An arginine juts from a loop on the target, a TIGR02594 family protein from an uncultured Caudovirales phage. It offers a binder both a positive charge to pair with and a long stem to lean against.

The target sequence, possibly one domain of the protein: MIHSLDGTAARMIEIAAAEIGYHEGANNHTKYQSKDQAWCGAFLMWCAKANQIEVPNVVGTEAGAVAMKKLGQWHETPIPGDFVFFDFIDDNKVRIQHVGIVEKVSANSIITIEGNTSDQVMRKTRKLGAHSQIVGYGRPNYRKAES

The starting binder, a 64-residue miniprotein: MTEKELRKEKEKLAREKLKELVKNKSPNPYKEYLAFLPENFKEFEYDSEFFMDQEDFENKVKKL

Predicted starting complex, target first:
């Protein structure tokens, strides 16, 4: 029972939530990667390692989304544990710049846990529907918890 | 120019743009900032450090 939840979506969310309030050091320095750079994807890679699950590399968010699409892990609607990908620019080119994890799904919004958000790990509410900046969802091959 | 030096120059450019938008009292500084990025940050167009949501933008402005 000690490791019954390792590799699950629930455990991934639990690990991510425990990091809420972590603030980066100078110049994007964090414990989540050795390189001082944007760290939203690195945060999720760190969580995946702590959860003892392998996931596509999302340190490069665009490349991560491409990798998850190629693996058949891409979805248009969320479930808890999904990686959620964002494009903040409203023009005729899609640029995936940011990634977080879905904690909770409601009818018109999701609750996310995100790294490199206001220089920290924080929970956010993200809109679904017409005004959403969400591009899509990558769904890791989480282990199903046994009963 | 090294990738590190280029990043430093782009960080400076972004900060200067934020200060400009505040000084000019733009009615929608977030939209103006986002419109500035594609032409000036092509080397970093997939980088979340420069391409941010409105809340992150507002927090960076408060730190100026």
């Amino acid at each position: 029972m000690i490791h019954s939840l390792d590799g699950t979506a629930a455990r991934m969310i639990e690990i991510a939530a425990a990091e809420i309030g972590y603030h980066e050091g100078a110049n994007n320095h964090t414990k989540y990667q050795s390189k001082d750079q944007a760290w939203c994807g690195a945060f999720l890679m760190w969580c995946a390692k702590a959860n003892q699950i392998e996931v596509p590399n999302v340190v490069g968010t665009e490349a991560g989304a491409v990798a998850m699409k190629k693996l058949g892990q891409w979805h248009e609607t969320p479930i808890p544990g999904d990686f959620v990908f964002f494009d903040f620019i409203d023009d005729n080119k899609v640029r995936i710049q940011h990634v977080g994890i879905v904690e909770k799904v409601s009818a018109n919004s999701i609750i996310t846990i995100e790294g490199n958000t206001s220089d920290q790990v924080m929970r956010k509410t993200r809109k679904l529907g017409a005004h959403s900046q969400i591009v899509g969802y990558g769904r890791p091959n989480y282990r199903k918890a046994e009963s | 120019m090294t990738e590190k030096e280029l990043r430093k120059e782009k960080e400076k450019l972004a900060r200067e743009k934020l200060k400009e938008l505040v000084k000019n009292k733009s009615p929608n500084p977030y939209k103006e900032y986002l419109a500035f990025l594609p032409e000036n940050f092509k080397e970093f167009e997939y980088d979340s450090e420069f391409f941010m949501d409105q809340e992150d933008f507002e927090n960076k402005v408060k730190k100026l």

Every structure and binding effect here is predicted by computation; none is measured in a laboratory.

That arginine is Arg95. The binder reaches it with the loop between its second and third helices, while those helices meet neighboring parts of the target. Each mutant is built on the best design so far, the incumbent, and compared with it.

We begin with three binder swaps: aspartate 47 to tyrosine, glutamate 49 to lysine and asparagine 59 to serine. In the loop, Asp47 grazes the target's Ala38 and Gln97, and Glu49 hydrogen-bonds to its Asn28; in the third helix, Asn59 hydrogen-bonds to its Ser118. Our calculations indicate that the trio disfavors complex formation. No reliable pose emerges, so no single swap can be blamed, and the starting design stays.

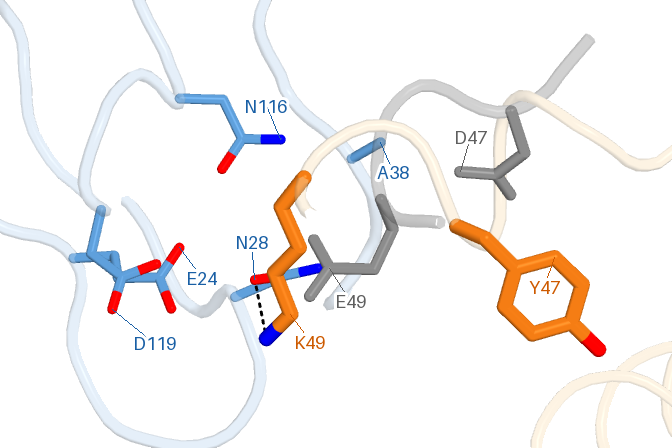
Glutamate 49 to lysine and aspartate 47 to tyrosine near the target's Glu24, Asn28, Ala38, Asn116 and Asp119, with old side chains gray, new ones orange and target residues blue. In every panel, a dashed line is a polar contact in that particular model; the discussion ignores those that don't recur across predictions.

The next mutant takes the binder's tyrosine 46 to histidine, where the loop's ring rests against the target's Glu62 and Arg95. The predicted effect is a far tighter hold. Histidine keeps that packing and adds a hydrogen bond to the backbone of the target's Ile96, perhaps because its ring nitrogens are well placed. This mutant becomes the incumbent.

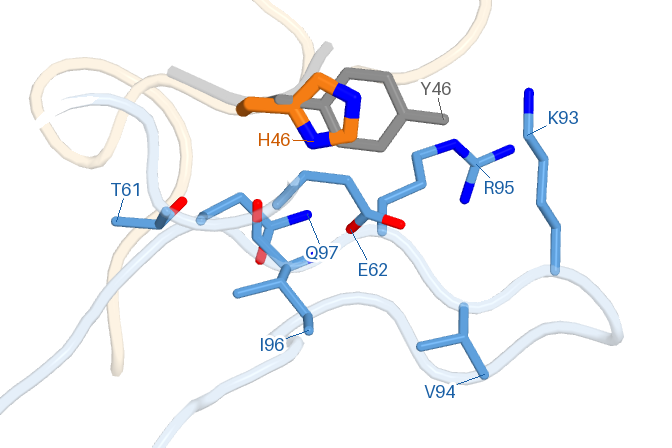
Tyrosine 46 to histidine, with the target's Glu62, Arg95 and Ile96.

In the binder's first helix, we swap lysine 17 to isoleucine, at a position with no lasting target contact. Introduce this and the prediction is a decline in binding. Isoleucine makes no lasting contact either, so the interface offers no explanation. The swap is dropped.

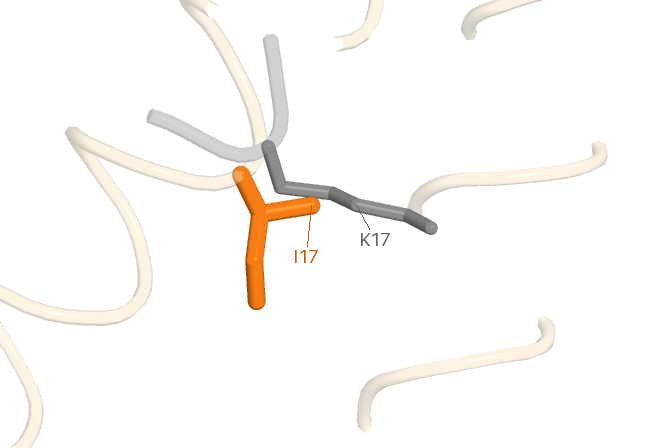
Lysine 17 to isoleucine, with no target residue close enough to draw.

Now take phenylalanine 41 to tyrosine, on a part of the binder's loop that does not steadily touch the target. Applied to the incumbent, it disfavors predicted binding and is discarded. Tyrosine also stays clear, but the binder's Leu34 and Ser48 lose their respective contacts with the target's Ile89 and Asn116, suggesting an indirect disturbance.

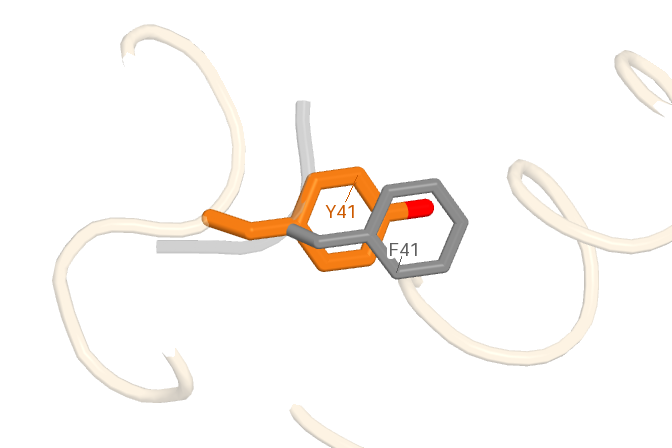
Phenylalanine 41 to tyrosine, with no target residue within drawing range.

The binder's second helix is next, with leucine 34 to tyrosine. Leucine nestles against the target's Ile89. With this swap, modelled binding weakens. Tyrosine only brushes the target's Phe88, and the binder's Tyr30 loses its hydrogen bond to the target's Gln133. The larger ring may fit poorly, and leucine stays.

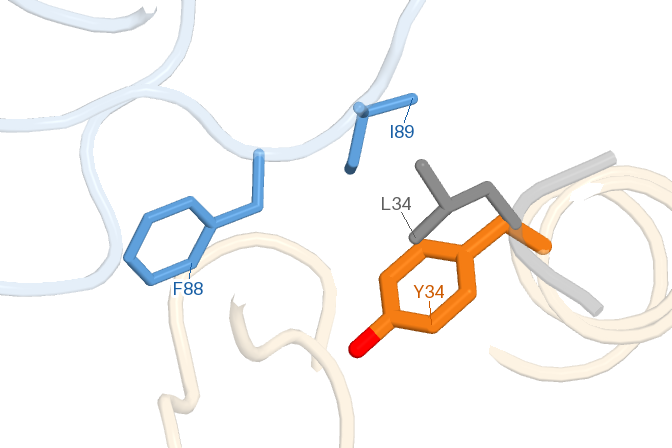
Leucine 34 to tyrosine, beside the target's Phe88 and Ile89.

Along the same helix, we try proline 38 to lysine. Proline skims the target's Ile89, Asp91 and Arg95. Our calculations indicate that this favors complex formation. Lysine packs against Ile89 and Asp91 and forms a salt bridge with the latter, although the binder's Leu34 lets go of Ile89. A greasy stem with a positive tip seems to suit this mixed patch, and Lys38 joins the incumbent.

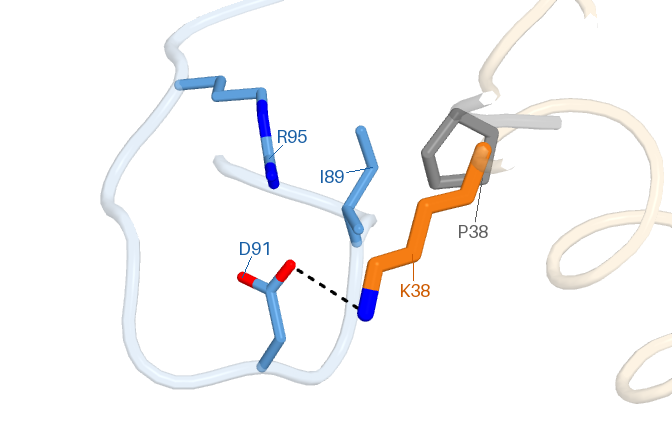
Proline 38 to lysine, with the target's Ile89, Asp91 and Arg95.

Back in the binder's loop comes aspartate 53 to histidine. Aspartate lies against the target's Phe88 and forms salt bridges with its Lys124 and Arg126. The computed hold is far looser. Histidine packs against Phe88 and Arg126 and hydrogen-bonds to the arginine, but a largely neutral ring probably cannot replace the charge pairing. Aspartate is retained.

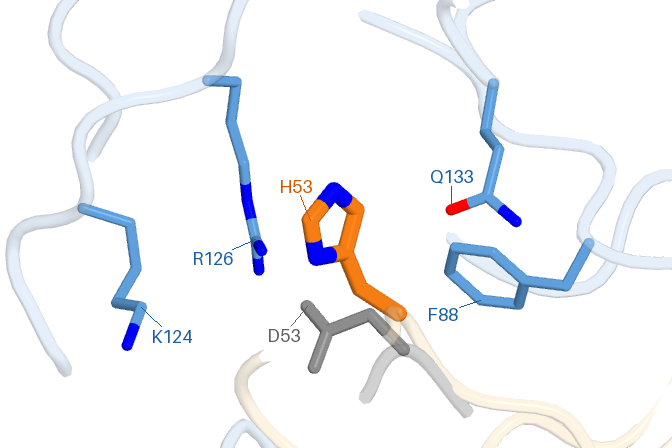
Aspartate 53 to histidine, with the target's Phe88, Lys124, Arg126 and Gln133.

Another mutant combines lysine 4 to arginine and glutamate 11 to arginine, in the binder's first helix, with phenylalanine 41 to tyrosine. None of the old residues steadily touches the target. Introduce all three and you get no real shift in predicted binding. Arg11 grazes the target's Asn27, Asn28 and Asp36. The binder's loop gains backbone hydrogen bonds while its Glu49 loses contacts, possibly an even trade. The incumbent stands.

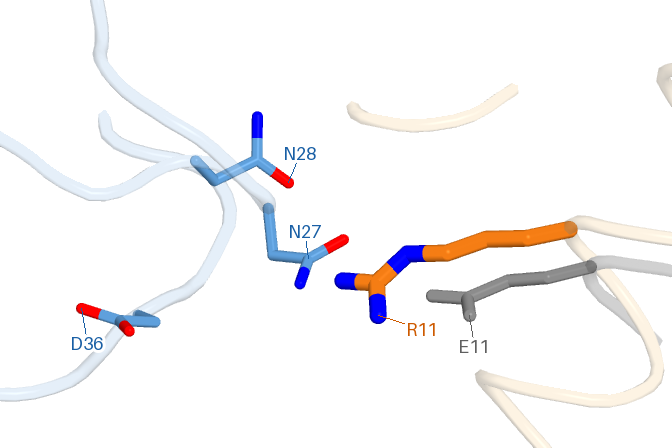
Glutamate 11 to arginine, near the target's Asn27, Asn28 and Asp36.

Next come glutamate 45 to glutamine, methionine 52 to tryptophan and glutamate 55 to aspartate. In the binder's loop, Glu45 forms salt bridges with the target's Lys93 and Arg95, and Met52 brushes its Phe88; in the third helix, Glu55 pairs with its Lys124. Applied to the incumbent, the set strongly disfavors predicted binding and is rejected. Trp52 and Asp55 preserve their predecessors' contacts, but Gln45 trades its salt bridges for a hydrogen bond to Arg95. That lost charge is the likeliest cause, though it is not isolated here.

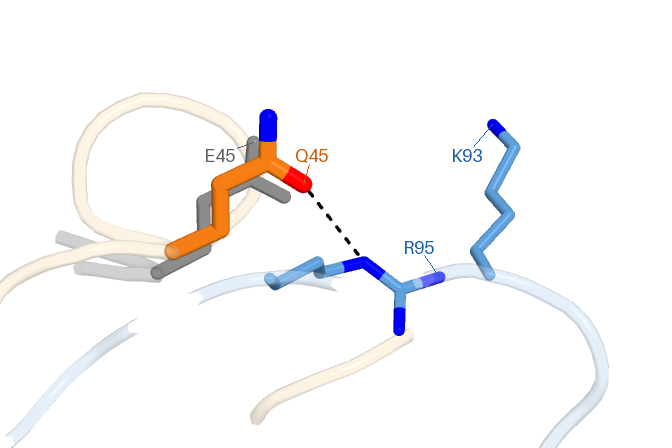
Glutamate 45 to glutamine, facing the target's Lys93 and Arg95.

Staying in the binder's loop, we combine glutamate 45 to leucine, histidine 46 to glycine and serine 48 to glycine. Glu45 and His46 both engage the target's Arg95, while Ser48 touches its His98 and hydrogen-bonds to its Asn116. With these swaps, modelled binding weakens sharply. Leucine packs against the target's Ile89 and Arg95 without salt bridges, and the glycines make only glancing contact. Lost charge, lost packing and a floppier loop could all contribute. None is kept.

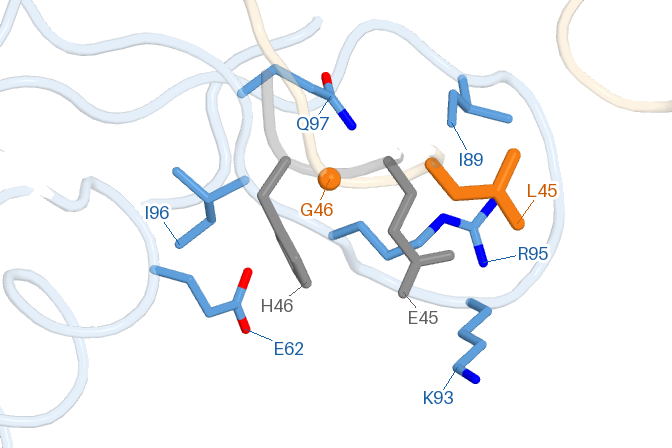
Glutamate 45 to leucine and histidine 46 to glycine, with the target's Glu62, Ile89, Lys93, Arg95, Ile96 and Gln97.

We now try the binder's glutamate 11 to arginine alone, where glutamate has no steady partner. Our calculations indicate that it is about neutral toward complex formation. Arginine just reaches the target's Asn28, and the binder's Glu49 loses its hydrogen bond there while its Ser48 gains a backbone bond to the target's Gln97. These shifts may cancel, and the incumbent remains.

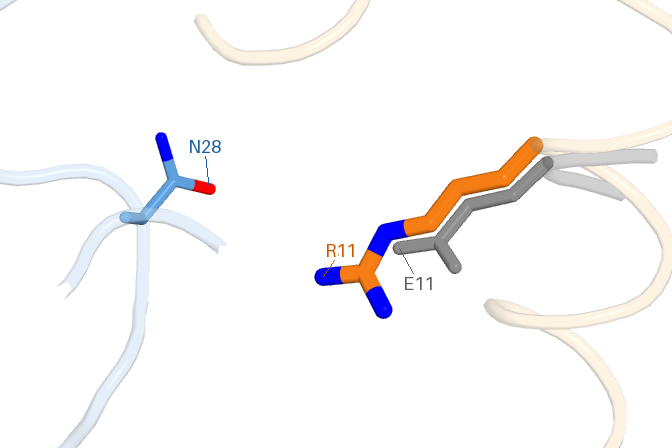
Glutamate 11 to arginine, near the target's Asn28.

In the binder's second helix, we swap tyrosine 30 to isoleucine. The ring lightly touches the target's Phe88 and Gln133. The predicted hold is far looser, and no dependable pose is found. Such light contacts hardly explain this; the tyrosine may also support the binder's own shape. It stays.

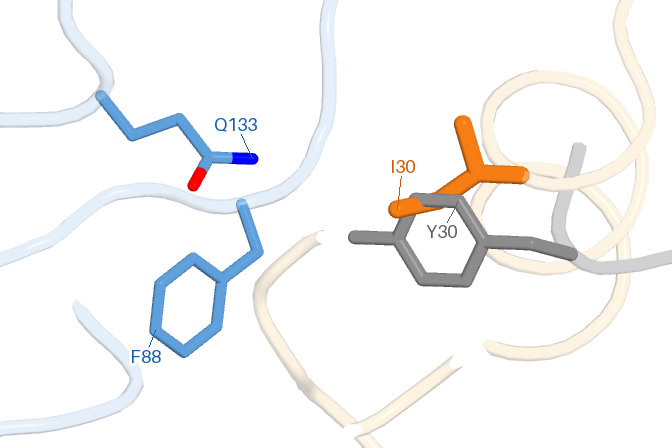
Tyrosine 30 to isoleucine, by the target's Phe88 and Gln133.

The following mutant carries glutamate 49 to tyrosine, aspartate 53 to proline and glutamate 55 to proline. The binder's Glu49 hydrogen-bonds to the target's Asn28 and Asn116, while the other two acids pair with its Lys124, and Asp53 also with its Arg126. Introduce these and the prediction is a steep decline in binding, with no trustworthy pose. Removing the acids and constraining the backbone with prolines are both plausible causes. The mutant is discarded.

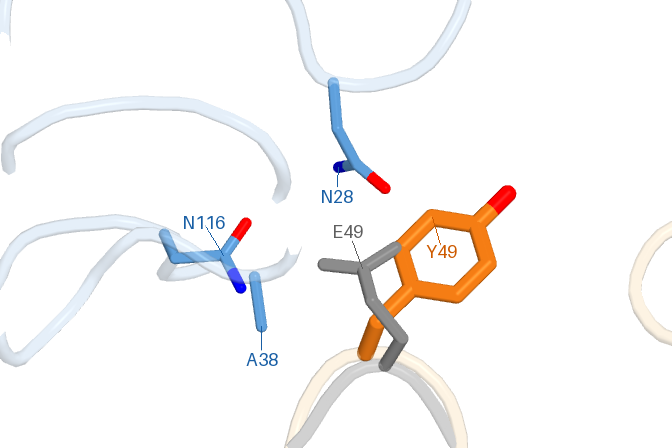
Glutamate 49 to tyrosine, with the target's Asn28, Ala38 and Asn116.

Now consider the binder's glutamate 45 to asparagine alone. Besides its salt bridges, the glutamate packs against the target's Arg95 and bonds through its backbone to the target's Gln97. Applied to the incumbent, the swap heavily disfavors predicted binding. Asparagine makes no lasting contact, the binder's His46 leaves the target's Glu62 and Arg95, and its Lys38 loses the salt bridge to the target's Asp91. Glutamate's charge and reach appear to anchor this region, so it stays.

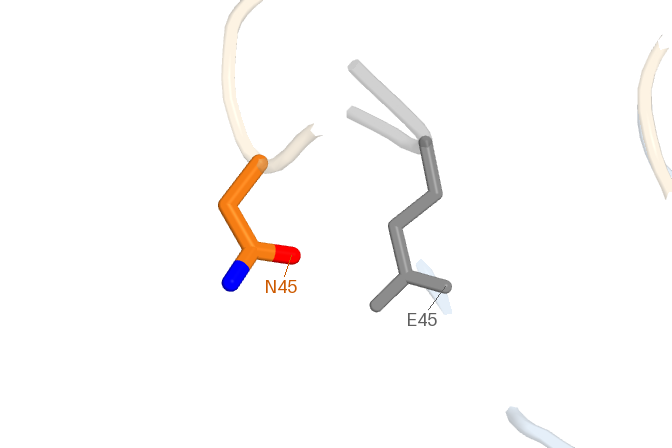
Glutamate 45 to asparagine, with the old binder laid onto the new pose and no target residue close enough to draw.

We then return the binder's histidine 46 to tyrosine. Histidine lies against the target's Glu62 and Arg95 and bonds to its Ile96 backbone. With tyrosine, computed binding holds about steady, so the incumbent stands. The packing survives, the hydrogen bond goes, and the binder's Phe51 and Asp53 gain packing against the target's Phe88 and Arg126, respectively. Histidine's earlier advantage seems to depend on context, since Lys38 is now present.

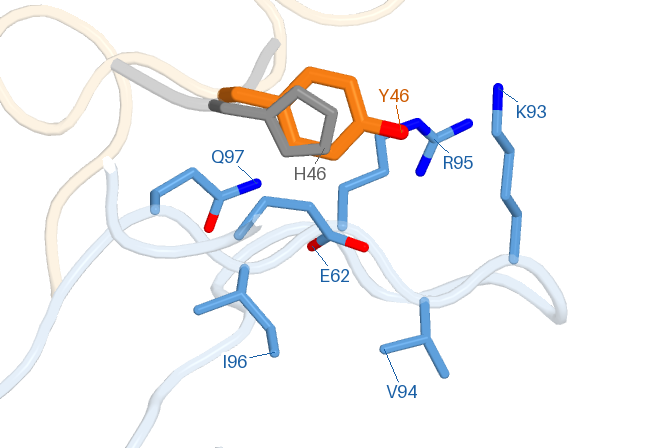
Histidine 46 to tyrosine, with the target's Glu62, Arg95 and Ile96.

Another combination joins lysine 4 to arginine, glutamate 11 to arginine and histidine 46 to tyrosine. Of the old binder residues, only His46 steadily touches the target, around Arg95. Our calculations indicate that the trio favors complex formation, and it becomes the incumbent. Tyr46 keeps the packing, Arg11 brushes the target's Asn28, and Arg4 has no steady partner. The binder's Ser48 gains a hydrogen bond to the target's Gln97 backbone and its Phe51 meets the target's Phe88, while its Glu49 leaves Asn28. Arg11 and Tyr46 are each about neutral alone and Arg4 is never tested alone, so credit belongs to the combination.

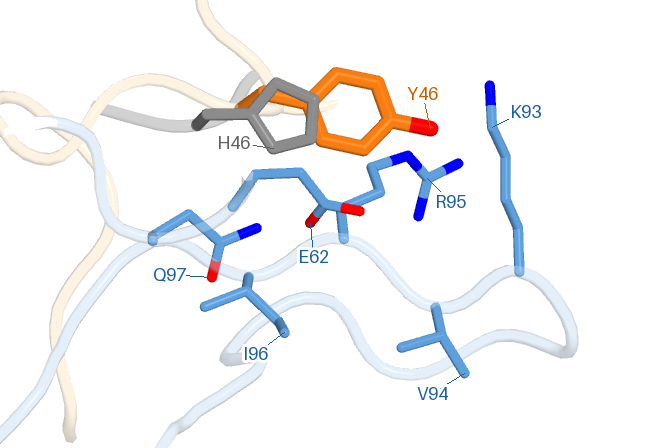
Histidine 46 to tyrosine, among the target's Glu62, Lys93, Val94, Arg95, Ile96 and Gln97.

This mutant is the overall best, with a confidently modelled interface and far better predicted binding than the start. It differs from the start by Arg4, Arg11 and Lys38.

Its sequence: MTERELRKEKRKLAREKLKELVKNKSPNPYKEYLAFLKENFKEFEYDSEFFMDQEDFENKVKKL

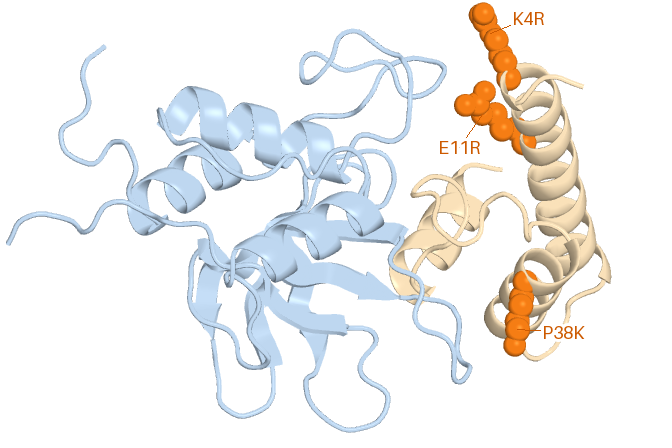
The final complex, with the target pale blue, the binder pale orange and side chains that differ from the start as orange spheres.

For this target, the predictions favor acids facing its basic patches: the binder's Glu45 against Lys93 and Arg95, and its Asp53 against Lys124 and Arg126. They favor a ring at binder position 46, histidine or tyrosine depending on context, against the target's Glu62 and Arg95, and a lysine at 38 spanning the target's Ile89 and Asp91.

The best model also sets the binder's Phe51 against the target's Phe88 and Ile89, its Glu55 and Asp56 against Lys124, its Asn59 against Ser118 and its Lys63 against Asp119, though none of these is tested singly. The predictions argue against removing the charge at binder positions 45 or 53, replacing Tyr30 with isoleucine, or enlarging Leu34 to tyrosine. Even positions with no steady target contact, such as the binder's Lys17 and Phe41, are not automatically safe to swap.